An antibody Fv against a BsuPI domain-containing protein

The starting design is an antibody Fv of 229 residues with no well-defined position on its target, an intracellular proteinase inhibitor BsuPI domain-containing protein from unclassified Gemmatimonadota. All structures and binding changes here are computed predictions, not observations.

Target sequence: MAIRLPVLLLLAAFMTDTACSHRRRPASLSEPPADVTLQVTNHNFLDVTVFVLYDGQRMRMGLATGSSTQSFTIPGRLVAQSHDIMLLGDPIGSSERVRTQLFTVHPGQRIEWTLETDLRQSSVGVY

Starting design: VH: EVQLVESGAEVKKPGSSVKVSCKASGYTFSKYLIHWVRQAPGQGLEWMGGITTNFDKTYYAQKFQGRVTITADESTSTAYMELSSLRSEDTAVYYCARNRVTGNDAFDVWGQGTTVTVSS VL: QSALTQPASVSGSLGQSVTISCTGTSSDIGGWSFVSWYQQHPGKAPNLMIYESKRASGVSNRFSGSKSGNTASLTISGLQAEDEADYYCSSLSDGNQYVFGGGTKLTVL

Folding the sequences together gives this model.
Amino acid sequence: MAIRLPVLLLLAAFMTDTACSHRRRPASLSEPPADVTLQVTNHNFLDVTVFVLYDGQRMRMGLATGSSTQSFTIPGRLVAQSHDIMLLGDPIGSSERVRTQLFTVHPGQRIEWTLETDLRQSSVGVY
Amino acid sequence: EVQLVESGAEVKKPGSSVKVSCKASGYTFSKYLIHWVRQAPGQGLEWMGGITTNFDKTYYAQKFQGRVTITADESTSTAYMELSSLRSEDTAVYYCARNRVTGNDAFDVWGQGTTVTVSS
Amino acid sequence: QSALTQPASVSGSLGQSVTISCTGTSSDIGGWSFVSWYQQHPGKAPNLMIYESKRASGVSNRFSGSKSGNTASLTISGLQAEDEADYYCSSLSDGNQYVFGGGTKLTVL
């Protein structure tokens, strides 16, 4: 399979390249589902390993470094087959994990997950 | 003060429906889910379902799928649980409880409970 | 039947320690599920005691929680008369299904 570019770059490139398209068409079965952008703003000082949980499975997204904002790509095919996901954060150097409730995400949406210094005060939004 | 206050006790006949309310105060309603947990006399706790008040997304226990409807009204900070086709084994105390939309999923505040008695 | 298995009753003398177990499957406890513990006195609503290994606000340090494999444990040290209550474990299992243990009646002798 070809090397995949980051979803944000691919989406930006497609959006820029398709700026000449004057028609909005419904999604077809032949078009791949748009990827979901997961933006994690980590206000905690600890680095947090980020996972997406779906259908009893776990996908490691990567590391959200302390006091930073990090973006990750959730494959669109994952959310097209299973719309409900859960996020899990596992801080390095602490046994205190954080997660969301199961929530619905559709292809092409953006998730903003803000991890607070007190992880119990964290918030999530879908756009 | 954070509170969940439930509606008063109900006596119902088999085959009817009951709707219990849960009014929240003292916190940001949209940051928490409201769940419903029941307890039959002398029995344990049984989760029925819950609602995300900010996404208006509902989750139901498989046992109650099709009989329970959970709703919320953000303007009044009130959640509702309606259980239909009541049977005598639905006699129980019905609690509402909250957990956080993200952070942790413990039920940290509970309502006082609503006794529902189903008898002919 | 309850998805989480707890002993029906436990007992201990004043000042002693007791441990209440809560056993489930990997999807109930052993996997990515977070476990919580509730205390319920007769006629009262449940009260959160432990979430994972952390005590809820205002809960005595005599209460502690731990997890190993598919079993979670609540330990109460220095038993006092007011600890006599029903105790429930709970977790979020697969498919956004919250489950409770069957409950354990603690008797303080």
């Amino acid at each position: 399979m070809a090397i995949r570019l980051p979803v944000l770059l691919l989406l930006a490139a497609f959006m820029t390249d398709t700026a000449c398209s004057h028609r909005r068409r419904p999604a077809s079965l032949s078009e791949p589902p748009a990827d979901v952008t997961l933006q994690v703003t980590n206000h905690n000082f600890l680095d947090v390993t980020v996972f997406v949980l779906y259908d009893g499975q776990r996908m490691r997204m990567g590391l959200a470094t302390g006091s930073s904002t990090q973006s990750f790509t959730i494959p669109g095919r994952l959310v097209a087959q299973s719309h409900d996901i859960m996020l899990l954060g596992d801080p390095i150097g602490s046994s205190e994990r954080v997660r969301t409730q199961l929530f619905t995400v559709h292809p092409g949406q953006r998730i903003e997950w803000t991890l607070e210094t007190d992880l119990r005060q964290s918030s999530v939004g879908v756009y | 003060e954070v509170q969940l206050v439930e509606s008063g006790a109900e006596v119902k006949k088999p085959g009817s429906s009951v709707k219990v309310s849960c009014k929240a105060s003292g916190y940001t309603f949209s940051k928490y889910l409201i769940h419903w947990v029941r307890q039959a006399p002398g029995q344990g706790l049984e989760w029925m379902g819950g609602i995300t008040t900010n996404f208006d997304k509902t989750y139901y226990a498989q046992k109650f799928q099709g009989r329970v409807t959970i709703t919320a009204d953000e303007s009044t900070s009130t959640a509702y649980m309606e259980l239909s086709s009541l049977r005598s084994e639905d006699t129980a105390v019905y609690y509402c409880a909250r957990n956080r939309v993200t952070g942790n999923d413990a039920f940290d505040v509970w309502g006082q409970g609503t006794t529902v008695t189903v008898s002919s | 039947q309850s998805a989480l298995t707890q002993p029906a009753s436990v007992s201990g003398s004043l000042g002693q320690s007791v441990t209440i177990s809560c056993t489930g499957t990997s999807s109930d406890i052993g996997g990515w599920s977070f476990v919580s513990w509730y205390q319920q006195h007769p006629g009262k609503a449940p009260n959160l005691m432990i979430y994972e290994s952390k005590r809820a606000s205002g809960v005595s340090n005599r209460f502690s929680g731990s997890k190993s494999g598919n079993t979670a444990s609540l330990t109460i040290s220095g038993l006092q008369a007011e600890d006599e209550a029903d105790y429930y474990c709970s977790s979020l299992s697969d498919g956004n299904q919250y489950v409770f243990g069957g409950g354990t009646k603690l008797t303080v002798l």

Numbering is sequential along each chain. Binder residues are marked heavy-chain or light-chain, and unmarked residues belong to the target. Each candidate is built from and compared with the incumbent, the best design so far.

The first candidate combines heavy-chain F55L with light-chain K54N+N96T; the uncertain starting pose leaves the old contacts unknown. There is reason to expect that these substitutions make binding far stronger, and the candidate becomes the incumbent. Heavy-chain Leu55 rests against Phe103 and Val124, hydrophobic strand residues well suited to leucine. Light-chain Asn54 has no consistent contact, and light-chain Thr96 only grazes Leu102. No single substitution can be credited.

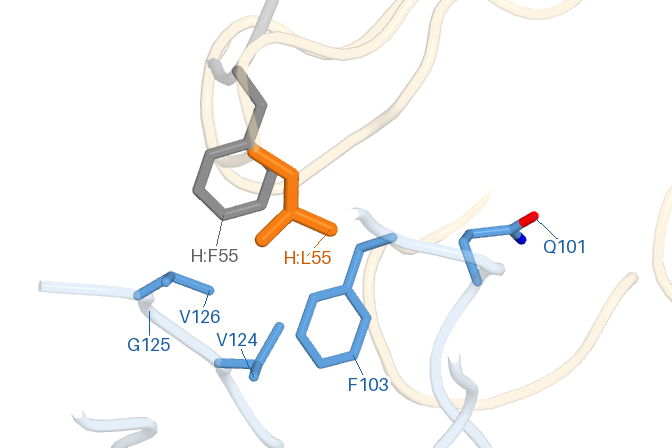
Heavy-chain F55L, old side chain gray and new orange, with target Phe103 and Val124 in blue. These views use one predicted model apiece and draw its polar contacts as dashes; the description keeps to bonds found in a majority of the models.

Heavy-chain Y59W replaces a tyrosine that lies against Leu102 and hydrogen-bonds to its backbone. Seemingly, the variant's predicted affinity is lower than the incumbent's. Tryptophan touches Gln101 and Leu102, but the backbone bond disappears, as does one between heavy-chain Lys57 and Thr104. Extra surface probably cannot repay those polar contacts.

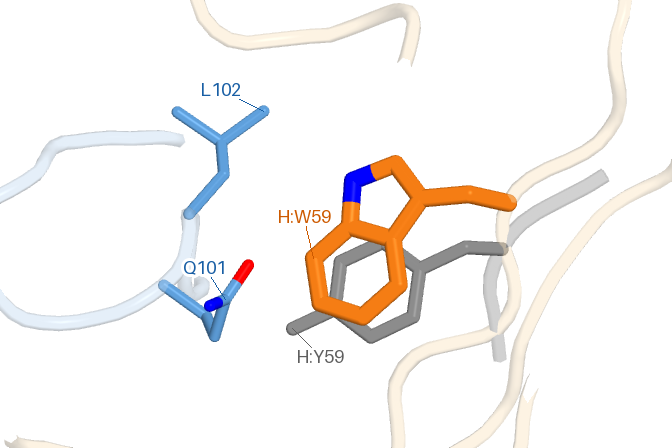
Heavy-chain Y59W with target Gln101 and Leu102.

Light-chain F34W enlarges a ring lying across Arg97, Val98 and Arg99. Swap it in and the modelled Fv binds much like the incumbent, which stays. Tryptophan covers the same residues, suggesting that either aromatic ring serves.

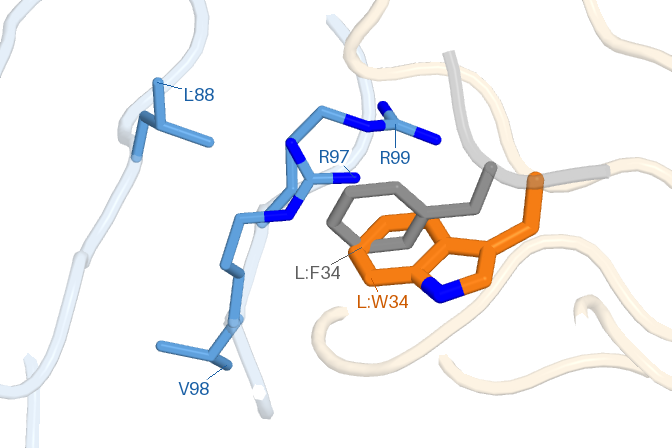
Light-chain F34W with target Arg97, Val98 and Arg99.

Heavy-chain G103L adds a side chain to a glycine whose backbone hydrogen-bonds to that of Arg99. With it, predicted binding weakens sharply. The Fv can no longer be placed reliably, perhaps because the closely approaching backbones leave little room for leucine.

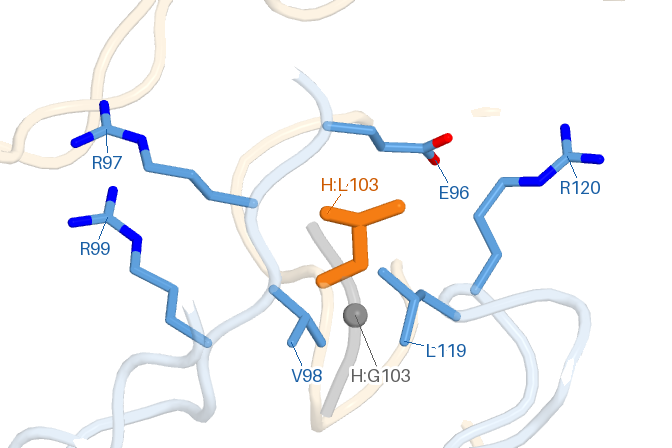
Heavy-chain G103L with target Arg99, Leu119 and Arg120.

Light-chain G31S alters a glycine that just brushes Arg97. The expectation is that binding becomes neither appreciably stronger nor weaker, and the incumbent remains. The serine's backbone hydrogen-bonds to Arg97, a gain possibly offset by the cost of displacing water.

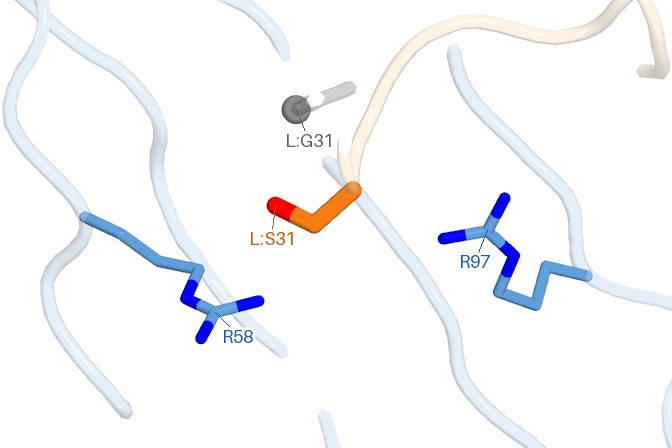
Light-chain G31S with target Arg58 and Arg97.

Heavy-chain Y59F removes the hydroxyl from the tyrosine bonded to the Leu102 backbone. The variant's computed affinity appears lower than the incumbent's. Phenylalanine keeps the packing but loses the hydrogen bond, as tryptophan does, which points to the hydroxyl as the useful feature.

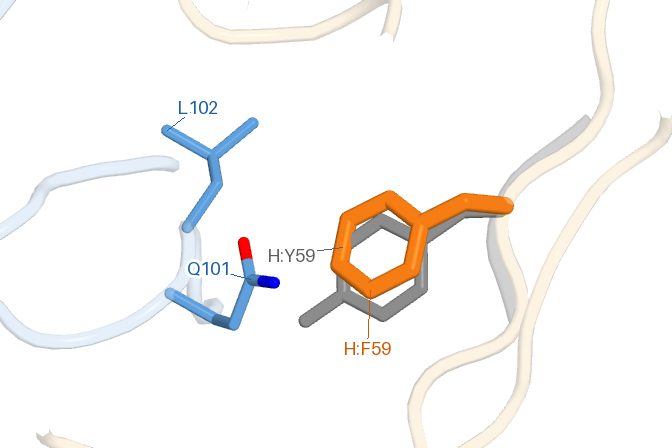
Heavy-chain Y59F with target Gln101 and Leu102.

Light-chain L92Y replaces a leucine that scarcely reaches Met86 and Arg99. Swap it in and the Fv ends up a stronger predicted binder and the new incumbent. Tyrosine lies against Arg99 and Gln101 and hydrogen-bonds to the Leu102 backbone, while its own backbone bonds to Arg99. Heavy-chain Thr102 also gains a bond to the Arg99 backbone and packing with Trp113. The longer, polar-tipped side chain probably bridges a gap that leucine leaves open.

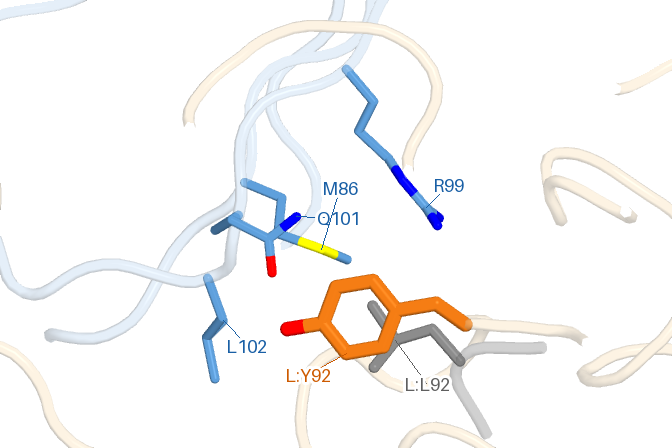
Light-chain L92Y with target Met86, Arg99, Gln101 and Leu102.

Heavy-chain R100Y replaces an arginine that lies along a target loop, hydrogen-bonding to the backbones of Arg120, Gln121 and Ser122 and to the Gln121 side chain. With this substitution, modelled binding weakens greatly. Tyrosine retains only packing with Arg120, and heavy-chain Thr102 loses contacts with Arg99 and Val124, although light-chain Tyr51 gains a bond to Arg120. A hydroxyl presumably cannot replace arginine's spread of hydrogen-bond donors.

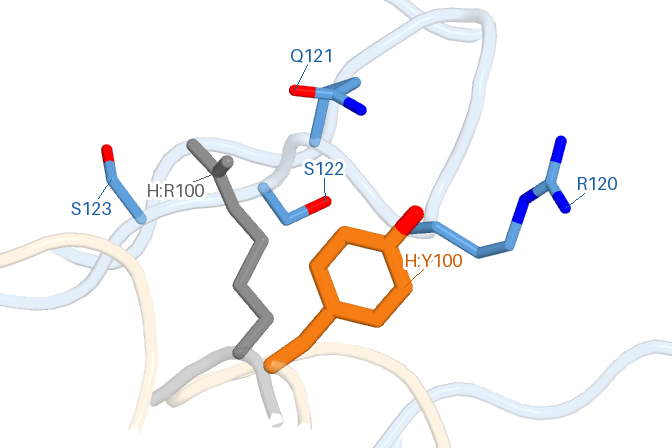
Heavy-chain R100Y with target Arg120, Gln121 and Ser122.

Heavy-chain G103V puts a branched side chain on the glycine paired with the Arg99 backbone. There is reason to expect far weaker binding. Valine meets Leu119 and Arg120 instead, and heavy-chain Thr102 loses its bonds to Arg99 and Trp113 while gaining one to the Ser122 backbone. The bulk seems to displace the binder's loop, and new light-chain contacts do not compensate.

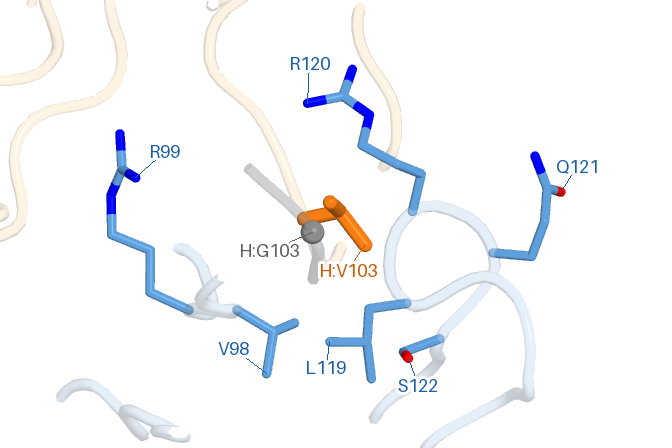
Heavy-chain G103V with target Arg99, Leu119 and Arg120.

Heavy-chain N54W replaces an asparagine in marginal contact with Val124. Seemingly, this variant's predicted affinity is far below the incumbent's. No dependable pose emerges, so contacts cannot explain the result, though tryptophan may simply be too large.

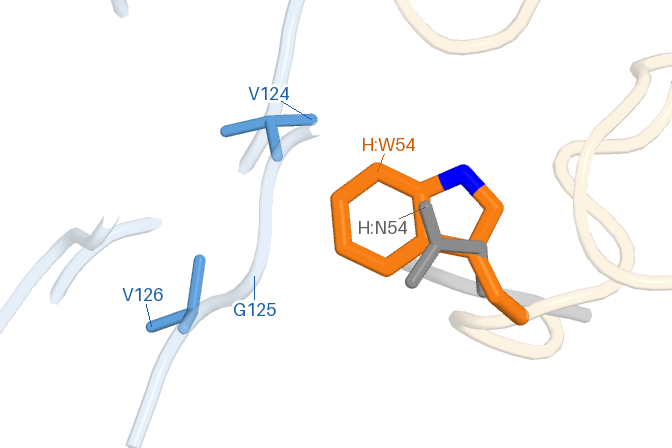
Heavy-chain N54W, laid onto the earlier design's pose, with target Val124, Gly125 and Val126.

Heavy-chain L55W comes with light-chain W32I+S93Q. The old leucine touches Phe103 and Val124, the tryptophan touches Arg58 and Leu88, and the serine grazes Met86 and Arg99. Swap in all three and the Fv is predicted to be a weaker binder. Heavy-chain Trp55 keeps the same partners, light-chain Ile32 trades Leu88 for Leu53, and light-chain Gln93 makes no lasting contact. Losing the broad light-chain ring may matter, but the effects cannot be separated.

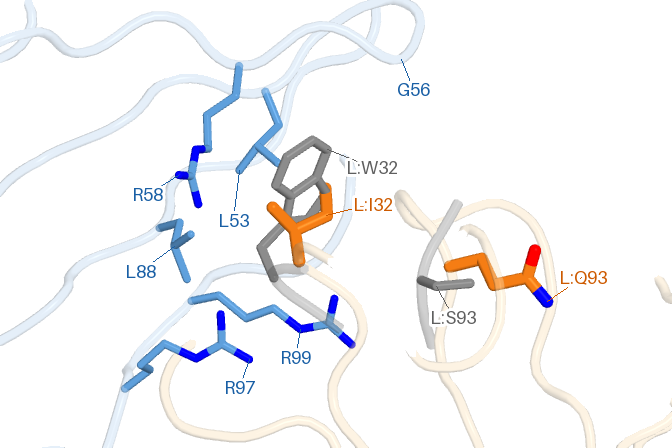
Light-chain W32I+S93Q with target Leu53, Arg58, Leu88 and Arg99.

Heavy-chain R100P+V101L and light-chain Y92F change the arginine holding the Arg120 loop, a valine paired backbone to backbone with Gln101, and the tyrosine bonded to Leu102. With these, computed binding weakens sharply. Proline merely touches Arg120, leucine meets Val124 without the backbone pairing, and phenylalanine loses the Leu102 bond. Together these losses probably outweigh new bonds from heavy-chain Lys31 and heavy-chain Tyr32 to Gln121.

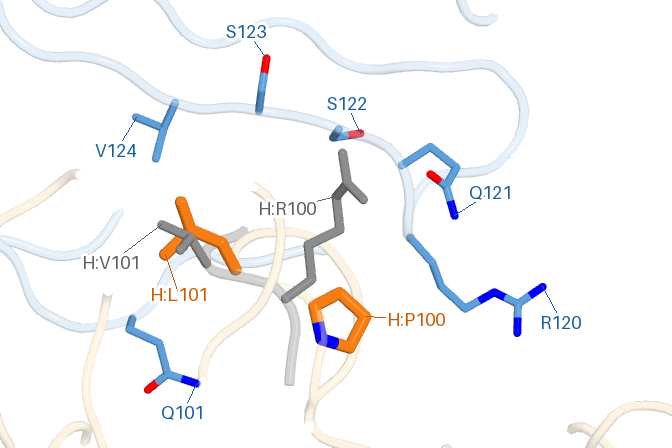
Heavy-chain R100P+V101L with target Gln101, Arg120, Gln121 and Val124.

Heavy-chain T102I replaces a threonine nestled among Thr100, Trp113, Ser122, Ser123 and Val124, and hydrogen-bonded to Trp113 and the Arg99 backbone. Binding is expected to become far weaker. The Fv has no settled position, suggesting that this niche needs a small side chain with a hydroxyl.

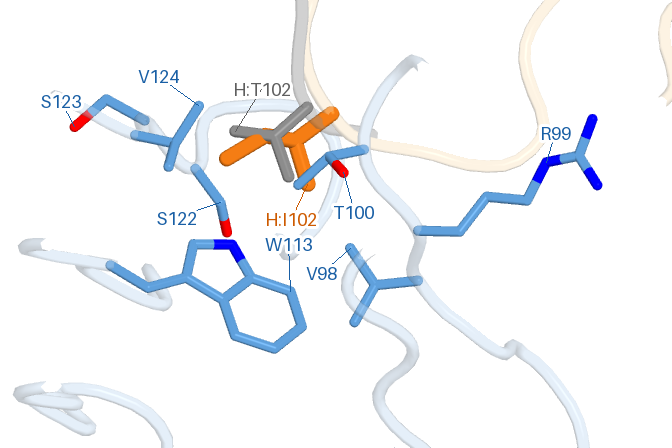
Heavy-chain T102I with target Arg99, Thr100, Trp113 and Val124.

Heavy-chain V101T+G103W and light-chain F34Q change the residues paired with the Gln101 and Arg99 backbones, and the ring now covering Leu88 and Arg97 through Arg99. The variant's modelled affinity appears far lower than the incumbent's. Both pairings survive, and tryptophan reaches Glu96 and Arg120, but heavy-chain Thr102 loses its bonds to Arg99 and Trp113. Glutamine exchanges the ring's packing for a bond to the Arg97 backbone. Crowding like that inferred for heavy-chain G103V is plausible, though not isolated here.

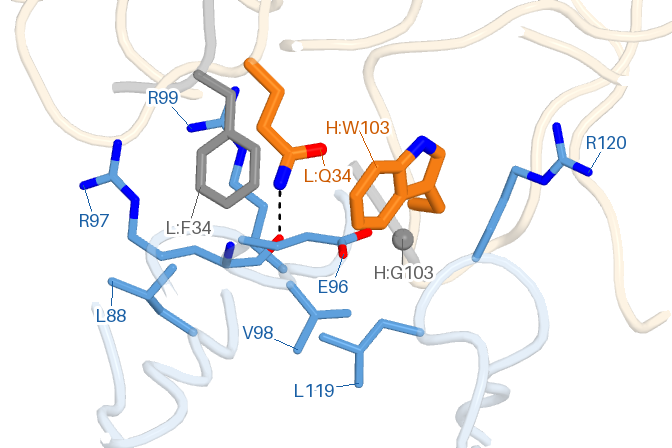
Heavy-chain G103W and light-chain F34Q with target Glu96, Arg97, Arg99 and Arg120.

Light-chain S33V replaces a serine whose backbone hydrogen-bonds to Arg97. Swap it in and the Fv is predicted to bind about as well as the incumbent, which is retained. Valine only skims Arg97, and light-chain Trp32 parts from Arg58, so these contacts may contribute little.

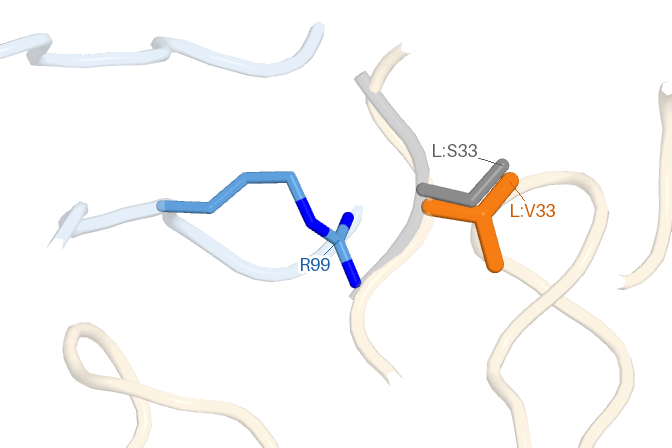
Light-chain S33V with target Arg99.

Heavy-chain V101Y enlarges the valine paired with the Gln101 backbone. With it, predicted binding falls steeply. The pose becomes uncertain, possibly because a large ring prevents the backbones from meeting.

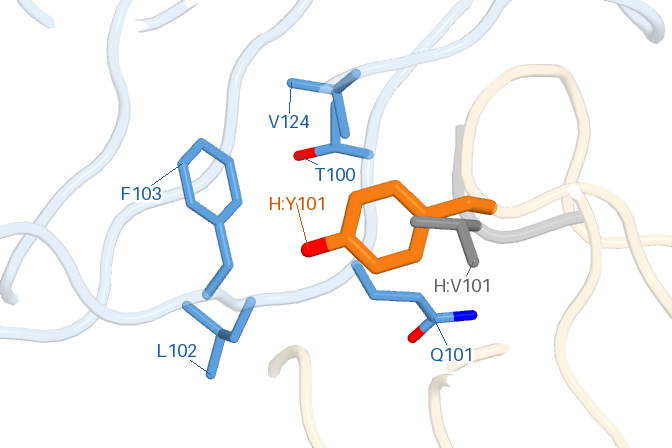
Heavy-chain V101Y with target Gln101, Phe103 and Val124.

Light-chain Y98D replaces a tyrosine hydrogen-bonded to Gln101. There is reason to expect stronger binding, and this candidate becomes the incumbent. Aspartate has no persistent target contact, but heavy-chain Asn104 and light-chain Asn54 gain bonds to Glu96, and the backbone of heavy-chain Asp105 gains one to Arg99. Heavy-chain Arg100 loses its bond to the Gln121 side chain, and light-chain Phe34 leaves Val98. The benefit seems indirect, and the contacts do not establish its cause.

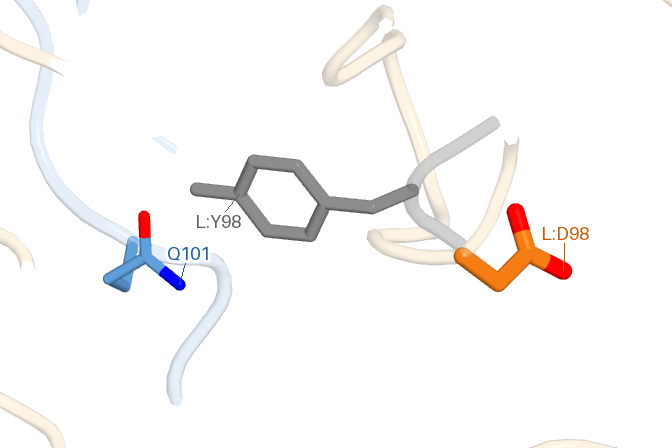
Light-chain Y98D with target Gln101.

The best design overall carries heavy-chain F55L and light-chain K54N+L92Y+N96T+Y98D. It has a well-defined modelled interface and is predicted to bind far better than the start.

Final design: VH: EVQLVESGAEVKKPGSSVKVSCKASGYTFSKYLIHWVRQAPGQGLEWMGGITTNLDKTYYAQKFQGRVTITADESTSTAYMELSSLRSEDTAVYYCARNRVTGNDAFDVWGQGTTVTVSS VL: QSALTQPASVSGSLGQSVTISCTGTSSDIGGWSFVSWYQQHPGKAPNLMIYESNRASGVSNRFSGSKSGNTASLTISGLQAEDEADYYCSSYSDGTQDVFGGGTKLTVL

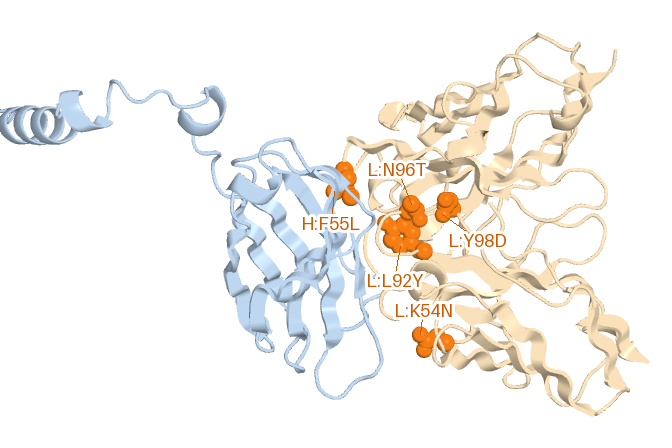
The final complex, target pale blue and binder pale orange, with side chains that differ from the start as orange spheres.

The predictions favor a binder that satisfies the target's backbone from Arg99 to Leu102 and along the Arg120 to Ser122 loop. The heavy-chain CDR3 is central, with arginine at 100 to donate hydrogen bonds, a compact valine at 101 for backbone pairing, threonine at 102 beside target Trp113, and glycine at 103 for close approach. Tyrosines at heavy-chain 59 and light-chain 92 both reach the Leu102 backbone.

Around this core, the favored design sets heavy-chain Leu55 against Phe103 and Val124, pairs heavy-chain Lys57 with Asp84 in a salt bridge, and lays aromatic rings at light-chain 32 and 34 over the surface around Leu88. Aspartate is preferred to tyrosine at light-chain 98. The predictions disfavor bulk at heavy-chain 54, 101 and 103, and any exchange of the core's backbone-directed hydrogen bonds for hydrophobic surface.